Q: The target is the ribonucleases P/MRP subunit Pop8-like domain-containing protein from Echinacea.

Target sequence: MDSSADIYLDVMLEFESSAPHVEETMFEGIVTLALKQLHGDVGAAMAVDLVMYNSGNLQGVLRVQESDLVKLWSALTLYGYYESQRCAFTVRKEPSDFIPPKEFRKLEEAELGGCG

Starting binder: METPEEVRKEFRKIYLEAEDEVEERGLPESELFRIFNKKGQEFLNSKGISDEDLDDLERILEEFDEALNQ

A: All structures and binding effects discussed here are computed predictions rather than measurements.

Q: Does Arg12Met/Glu63Gln/Glu66Thr make this a better binder?

A: Yes, it is predicted to, and it becomes the parent sequence. Met12 gives up arginine's hydrogen bond to target Gln37 but adds target Leu78 to its nonpolar contacts. Where Glu63 only rests against target Thr77, Gln63 hydrogen-bonds to the target's Thr77, Trp73 and Phe89 backbone. Thr66 also picks up target Trp73. Uncharged side chains may suit this largely hydrophobic surface, though no single mutation can take the credit.

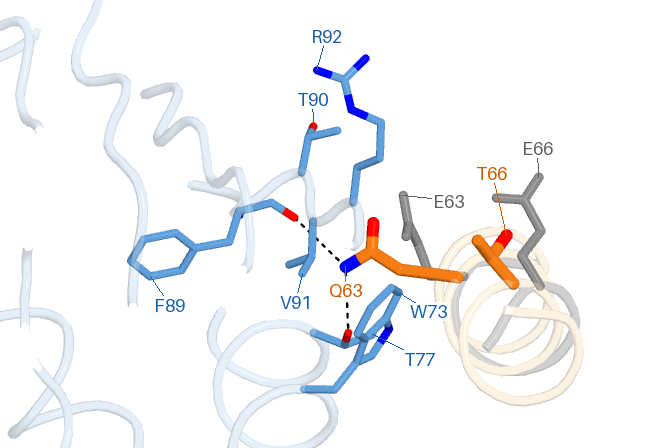
Glu63Gln and Glu66Thr near target Trp73, Thr77 and Phe89, with old side chains gray, new ones orange and target residues blue. Dashes in these pictures mark polar contacts in a single prediction; the text goes by what most predictions agree on, which may be fewer bonds.

Q: How does binding shift, if at all, with Glu5Gln/Arg8Tyr/Glu19Asp?

A: Predicted binding shifts sharply downward. In the parent sequence, Glu5 lies against target Tyr81, Arg8 hydrogen-bonds to the backbone of target Leu78, and Glu19 forms a salt bridge with target Lys71. The candidate cannot be placed reliably on the target, so disrupting any of these could be responsible.

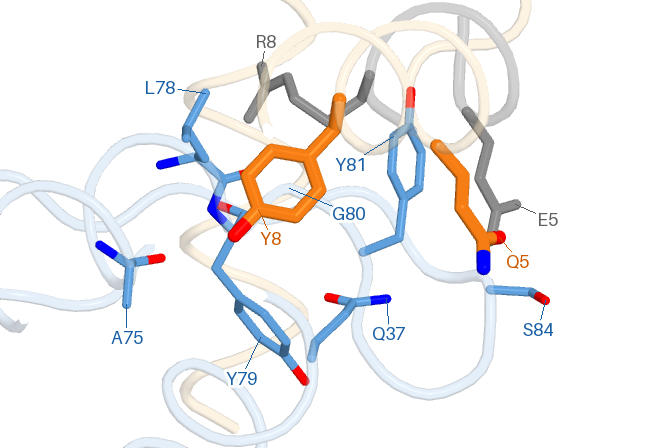
Arg8Tyr and Glu5Gln laid onto the earlier pose, near target Leu78, Tyr79 and Tyr81.

Q: True or false: Ile49Leu would cost the binder some binding.

A: False; it gains predicted binding and is carried forward. Neither side chain at this loop position holds a contact with the target. Elsewhere, binder Phe11 meets target Leu78 and binder Phe33 meets target Trp73, while some other packing lapses, so the benefit may be indirect.

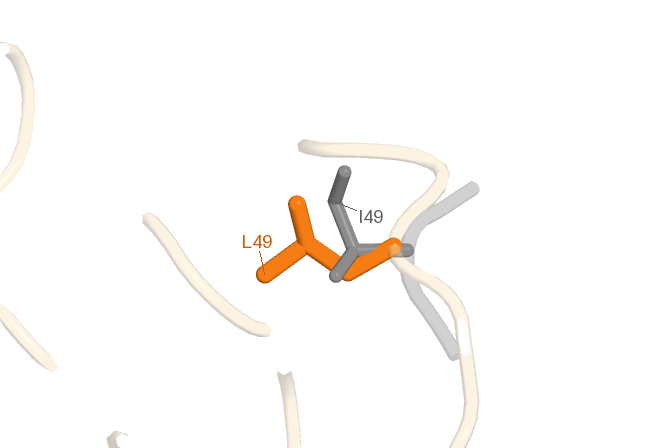
Ile49Leu, with no target residue close enough to draw.

Q: Does Tyr15Phe improve the binder?

A: No, predicted binding is about the same, and Tyr15 stays. In helix 1, phenylalanine loses the hydrogen bond to target Ser74 but still sits against the target's Leu38, Ser74 and Leu78. The ring seems to matter more than the hydroxyl.

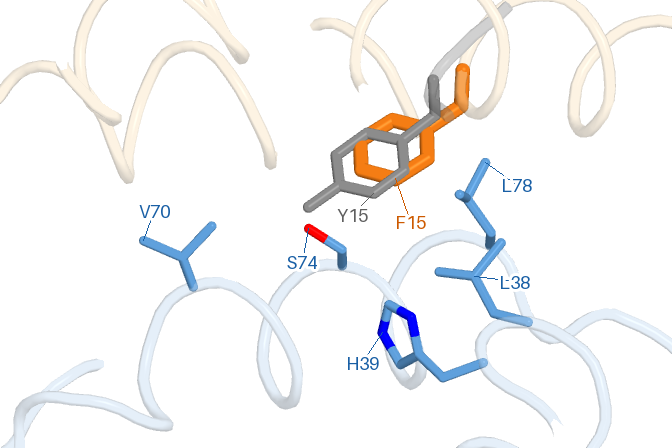
Tyr15Phe among target Leu38, Ser74 and Leu78.

Q: Can you tell me how binding shifts with Glu5Lys?

A: It shifts far downward in the prediction. Glu5, early in helix 1, rests on target Tyr81, whereas the lysine candidate has no dependable bound arrangement. A negative charge may be preferred here, perhaps because target Arg86 is in the neighborhood.

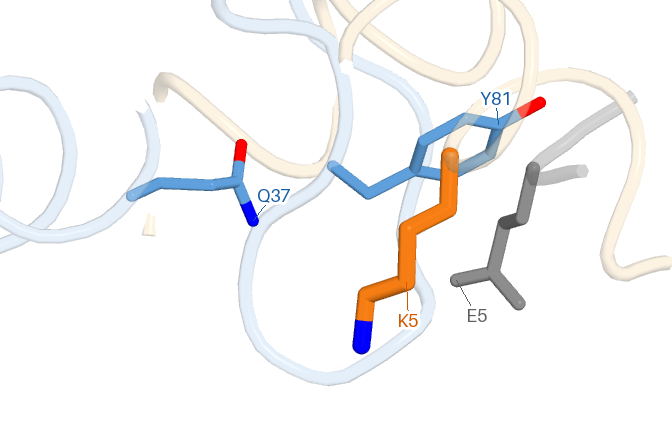
Glu5Lys laid onto the earlier pose, with target Gln37 and Tyr81.

Q: True or false: Glu5Leu/Gln63Glu would weaken binding.

A: True, much of the predicted binding is lost, and the binder's placement becomes uncertain. Leu5 removes the acid beside target Tyr81, while Glu63 puts a charge back where glutamine meets target Trp73 and Thr77. Either could hurt.

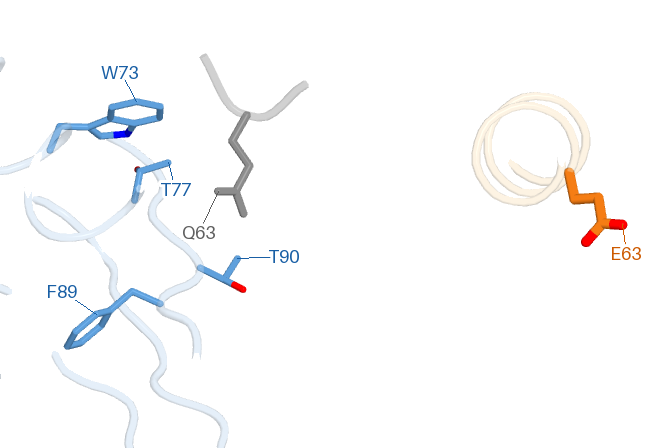
Gln63Glu laid onto the earlier pose, near target Trp73 and Thr77.

Q: Does Leu16His/Asp20Arg make a better binder?

A: Yes, it is expected to, and both helix 1 mutations join the parent sequence. His16 keeps leucine's contact with target Leu38 and adds a hydrogen bond to its backbone, something a leucine side chain cannot do. Position 20 stays off the target, and binder Glu29 gains a salt bridge to target Lys71. The histidine bond is a plausible contributor, but is not isolated.

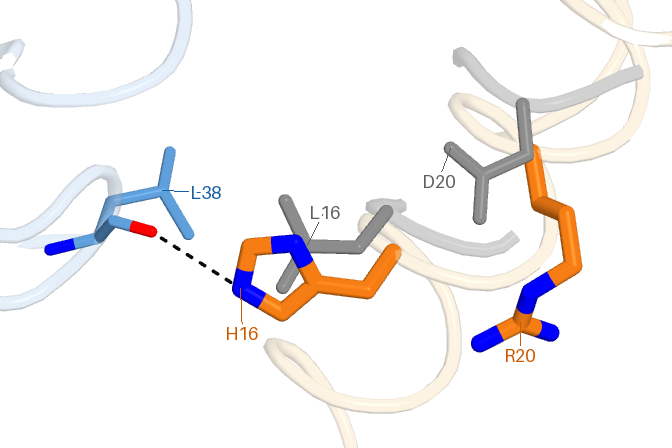
Leu16His and Asp20Arg, shown with target Leu38.

Q: Which way, if any, does binding move with Arg8Met/Glu29Lys/Ala67Val?

A: Computed binding moves steeply downward, with no trustworthy complex to inspect. Met8 cannot reproduce arginine's hydrogen bond to the target Leu78 backbone. Lys29, in helix 2, replaces an acid paired with target Lys71 and could repel it. Val67 adds bulk where alanine in helix 3 meets target Trp73. Each is a possible cause.

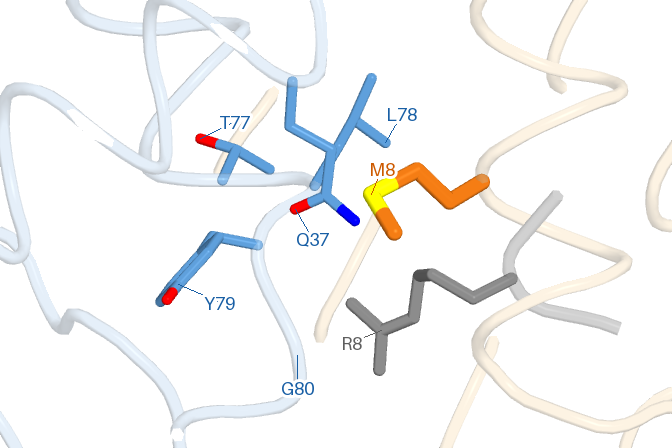
Arg8Met near target Thr77, Leu78 and Tyr79.

Q: True or false: Leu32His/Arg59Phe would cost some binding.

A: True, and the predicted loss is large. Leu32 in helix 2 only grazes target Ser74, as Arg59 in helix 3 does target Ala88, and neither replacement keeps a lasting contact. The salt bridges from binder Glu19 and Glu29 to target Lys71 disappear, suggesting an indirect disturbance.

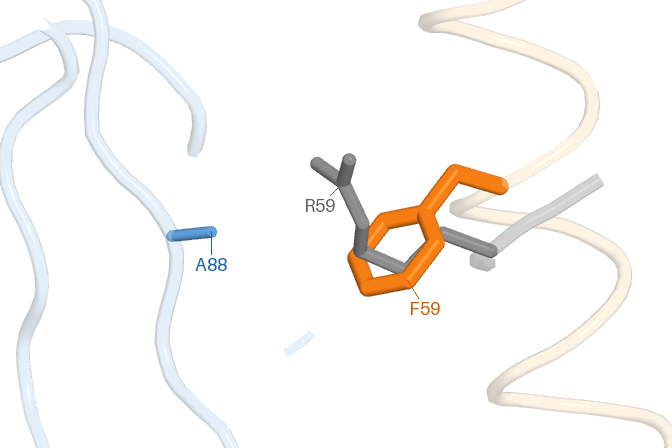
Arg59Phe, shown with target Ala88.

Q: Does Arg59Phe alone improve the binder?

A: No, it makes a far worse one in the prediction. Phe59 merely brushes target Ala88, Phe89 and Thr90, while binder Gln63, a helical turn away, loses its packing against target Trp73, Thr90 and Val91. In this parent sequence, the ring may unsettle its neighbor for little return.

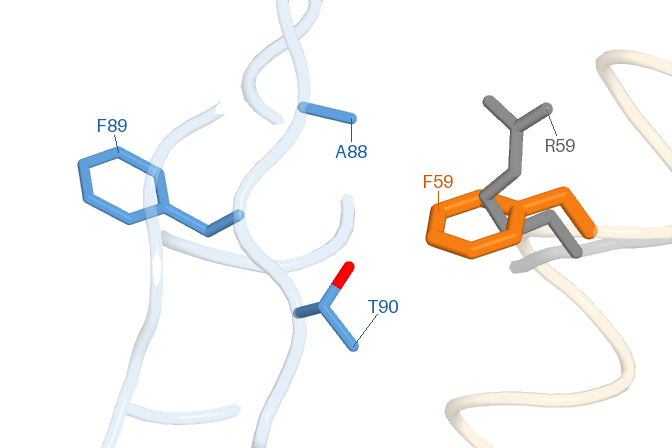
Arg59Phe beside target Ala88, Phe89 and Thr90.

Q: And how does binding shift with Leu32His alone?

A: It is predicted to fall sharply too. A faint contact with target Ser74 gives way to one with target Val70. Binder Glu19 loses target Lys71, and binder Phe64 and Thr66 lose target Trp73. A polar ring in place of leucine may disturb how the binder's helices sit together.

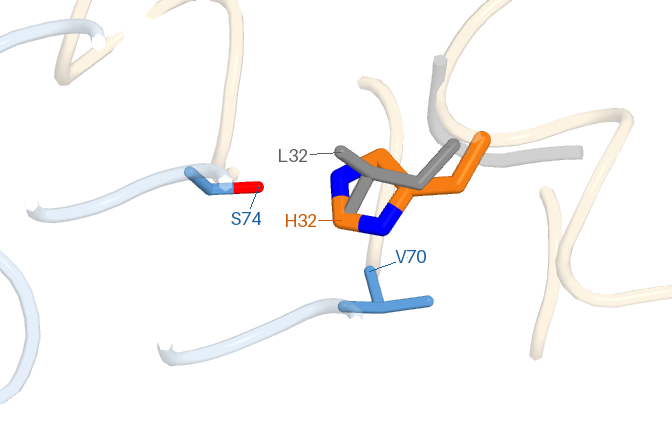
Leu32His near target Val70 and Ser74.

Q: True or false: Ser50Thr/Arg59Phe/Phe64Ile would reduce binding.

A: False; modelled binding improves, and this candidate becomes the parent sequence. Loop position 50 stays clear of the target, and Phe59 skims target Thr77. Phe64 lies against target Trp73, Ser74, Thr77 and Leu78, whereas Ile64 hardly reaches that serine. However, hydrogen bonds appear from binder Arg8, Tyr15 and Glu19 to the target's Thr77 backbone, Ser74 and His39, respectively. The smaller Ile64 might let helix 1 settle differently, though its role is not isolated. The cost of Phe59 appears to be removed or outweighed in this company.

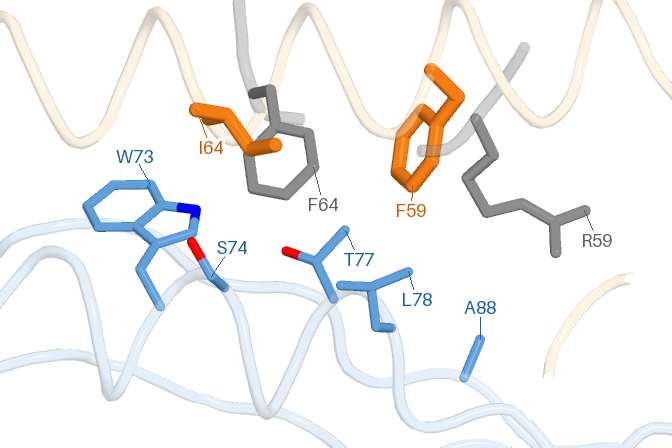
Phe64Ile and Arg59Phe with target Trp73, Ser74, Thr77, Leu78 and Ala88.

Q: Does Glu5Lys/Tyr15Phe/Glu29Asn make a better binder?

A: No, it is predicted to be much worse. Lys5 still meets target Tyr81, Phe15 keeps its packing without the bond to target Ser74, and Asn29 largely lets go of target Val70. The bonds from binder Arg8 to target Thr77 and binder Glu19 to target His39 also go. The earlier single mutations cast more suspicion on Lys5 than on Phe15.

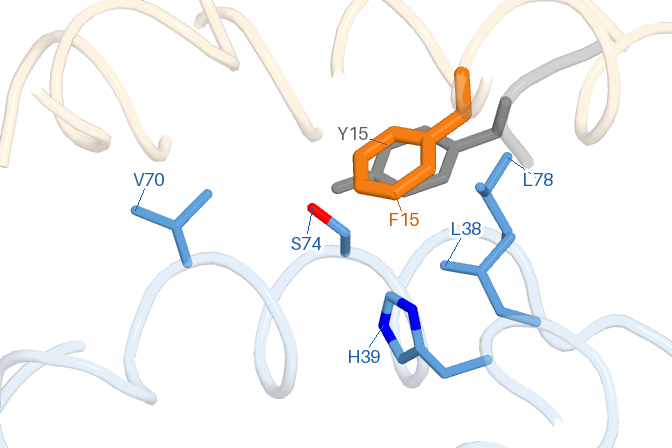
Tyr15Phe with target Leu38, His39, Ser74 and Leu78.

Q: What shift, if any, comes with Glu5Lys/Lys38Glu/Lys39Arg?

A: A large downward one in expected binding. Positions 38 and 39 of binder helix 2 stay off the target, and Lys5 remains against target Tyr81. Yet the binder moves, separating its Glu19 from target His39 and Lys71 and its Glu29 from target Val70. Touching the tyrosine is apparently not all that position 5 needs to do.

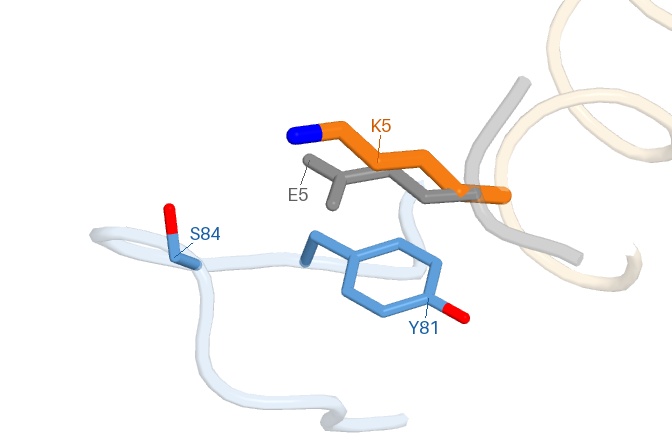
Glu5Lys beside target Tyr81 and Ser84.

Q: True or false: Glu58Lys would cost the binder some binding.

A: True, predicted binding drops heavily. Neither residue at this helix 3 position engages the target. Hydrogen bonds from binder Tyr15, Glu19 and Gln63 to target Ser74, His39 and Trp73 vanish, although helix 1 gains some packing. The contacts do not reveal why this charge reversal reaches so far.

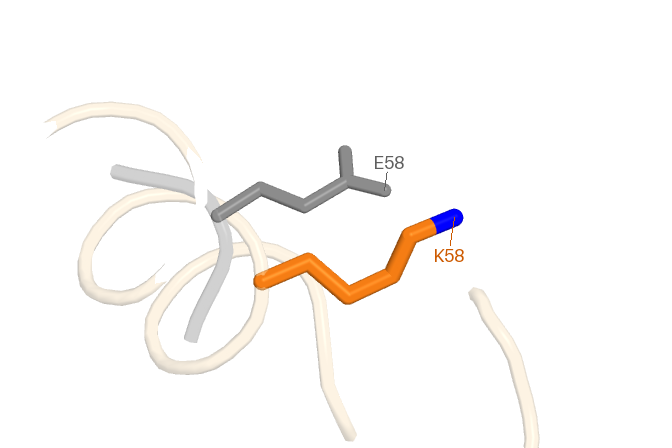
Glu58Lys with the old binder laid onto the new pose and no target residue near enough to draw.

Q: Does Arg25Lys/Glu29Asn/Gly40Leu improve the binder?

A: No, computed binding is far weaker. Positions 25 and 40 have no stable target contact before or after, and the shorter Asn29 scarcely reaches target Val70, on which Glu29 rests. Binder Arg8 and Met12 also stop packing against target Leu78. Which mutation is responsible remains unclear.

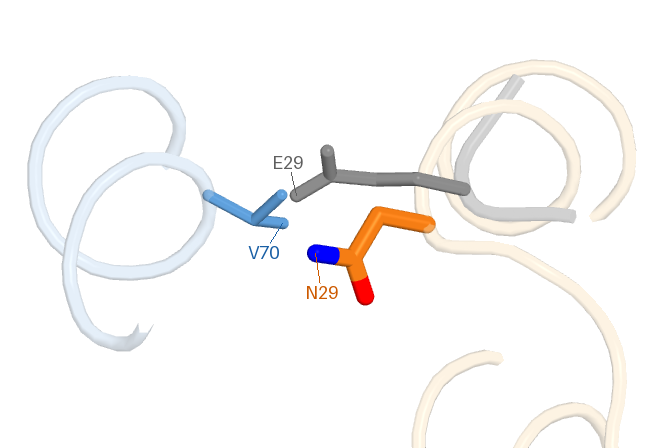
Glu29Asn near target Val70, with the old binder laid onto the new pose.

Q: How does binding respond to Glu5Lys/Glu29Asn/Leu68Ile?

A: It shifts strongly downward in the model. Lys5 keeps target Tyr81, but target Val70, held by binder Glu29 and Leu68 in the parent sequence, is only grazed by Asn29 and missed by Ile68. The binder also changes position. A looser hold on that valine may add to the cost of Lys5.

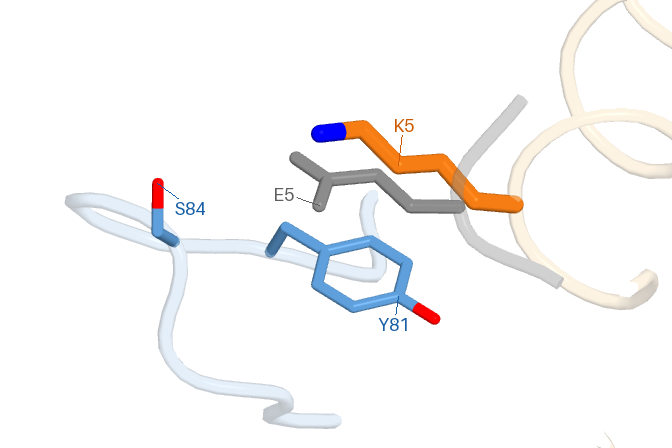
Glu5Lys with target Tyr81 and Ser84.

Q: True or false: Glu2Met would weaken binding.

A: True, a large loss is predicted. This loop position near the binder's N-terminus has no steady partner on the target either way. Binder Arg8 and Met12 lose packing against target Leu78, while helix 1 gains contacts with target Gln37, Leu38 and His39. No direct contact explains the result.

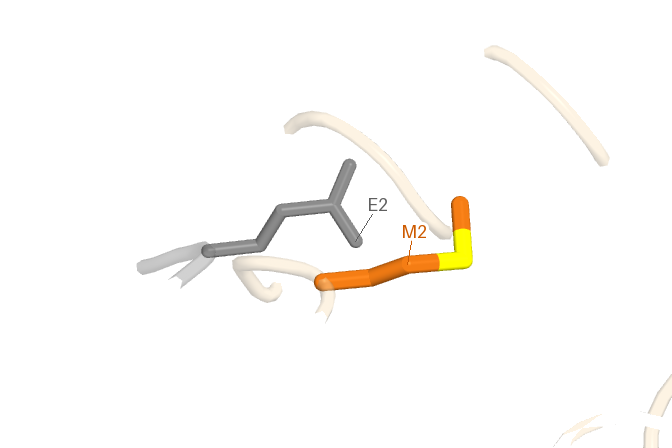
Glu2Met, with no target residue within drawing range.

Q: Does Glu5Lys/Glu29Asp/Ile64Val make a better binder?

A: No, its predicted binding is far worse. Lys5 only brushes target Tyr81, Asp29 retains target Val70, and Val64 loses isoleucine's faint touch on target Ser74. The binder shifts, losing the bonds from its Arg8 to target Thr77 and its Glu19 to target His39. Lys5 is again a suspect, so the other mutations cannot be judged separately.

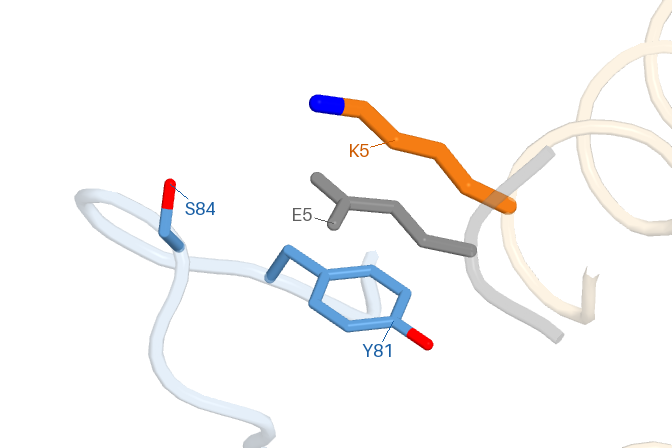
Glu5Lys near target Tyr81 and Ser84.

Q: Which candidate is best overall?

A: The one that adds Ser50Thr/Arg59Phe/Phe64Ile to Arg12Met/Glu63Gln/Glu66Thr, Ile49Leu and Leu16His/Asp20Arg. It is predicted to bind far better than the starting binder, with a confidently modelled interface.

Its sequence: METPEEVRKEFMKIYHEAEREVEERGLPESELFRIFNKKGQEFLNSKGLTDEDLDDLEFILEQIDTALNQ

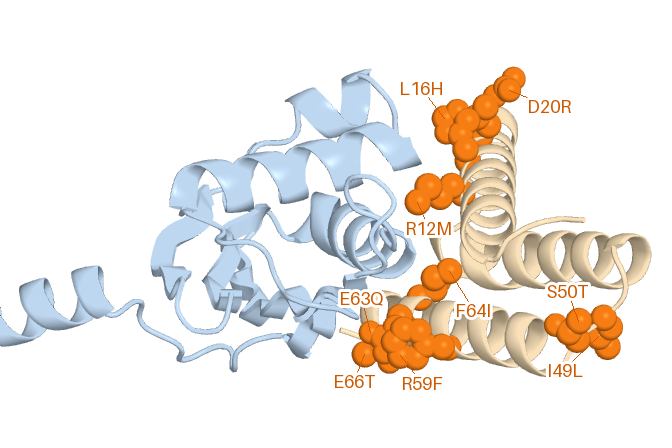
The whole final complex, with the target pale blue, the binder pale orange and side chains that differ from the start as orange spheres.

Q: What does this target want from a binder?

A: The predictions favor nonpolar cover for target Leu38 and Leu78, supplied by binder Met12, Ile60 and an aromatic ring at position 15, whose hydroxyl seems optional. Around target Trp73 and Thr77 they favor uncharged residues, namely a hydrogen-bonding Gln63 with small Thr66 and Ala67. Binder Leu68 and Glu29 cover target Val70.

The favored polar anchors are binder Glu5 beside target Tyr81, Arg8 bonded to the target backbone at Thr77 and Leu78, and Glu19 paired with target His39 and Lys71. Many of these preferences rest on contacts and combined mutations, so they remain inferences.

The predictions argue against replacing binder Glu5, most clearly with lysine, and against Leu32His, Glu58Lys and Glu2Met, even though those make little or no target contact. They disfavor Arg59Phe alone but favor it together with Ser50Thr/Phe64Ile, so those mutations are best kept as a set.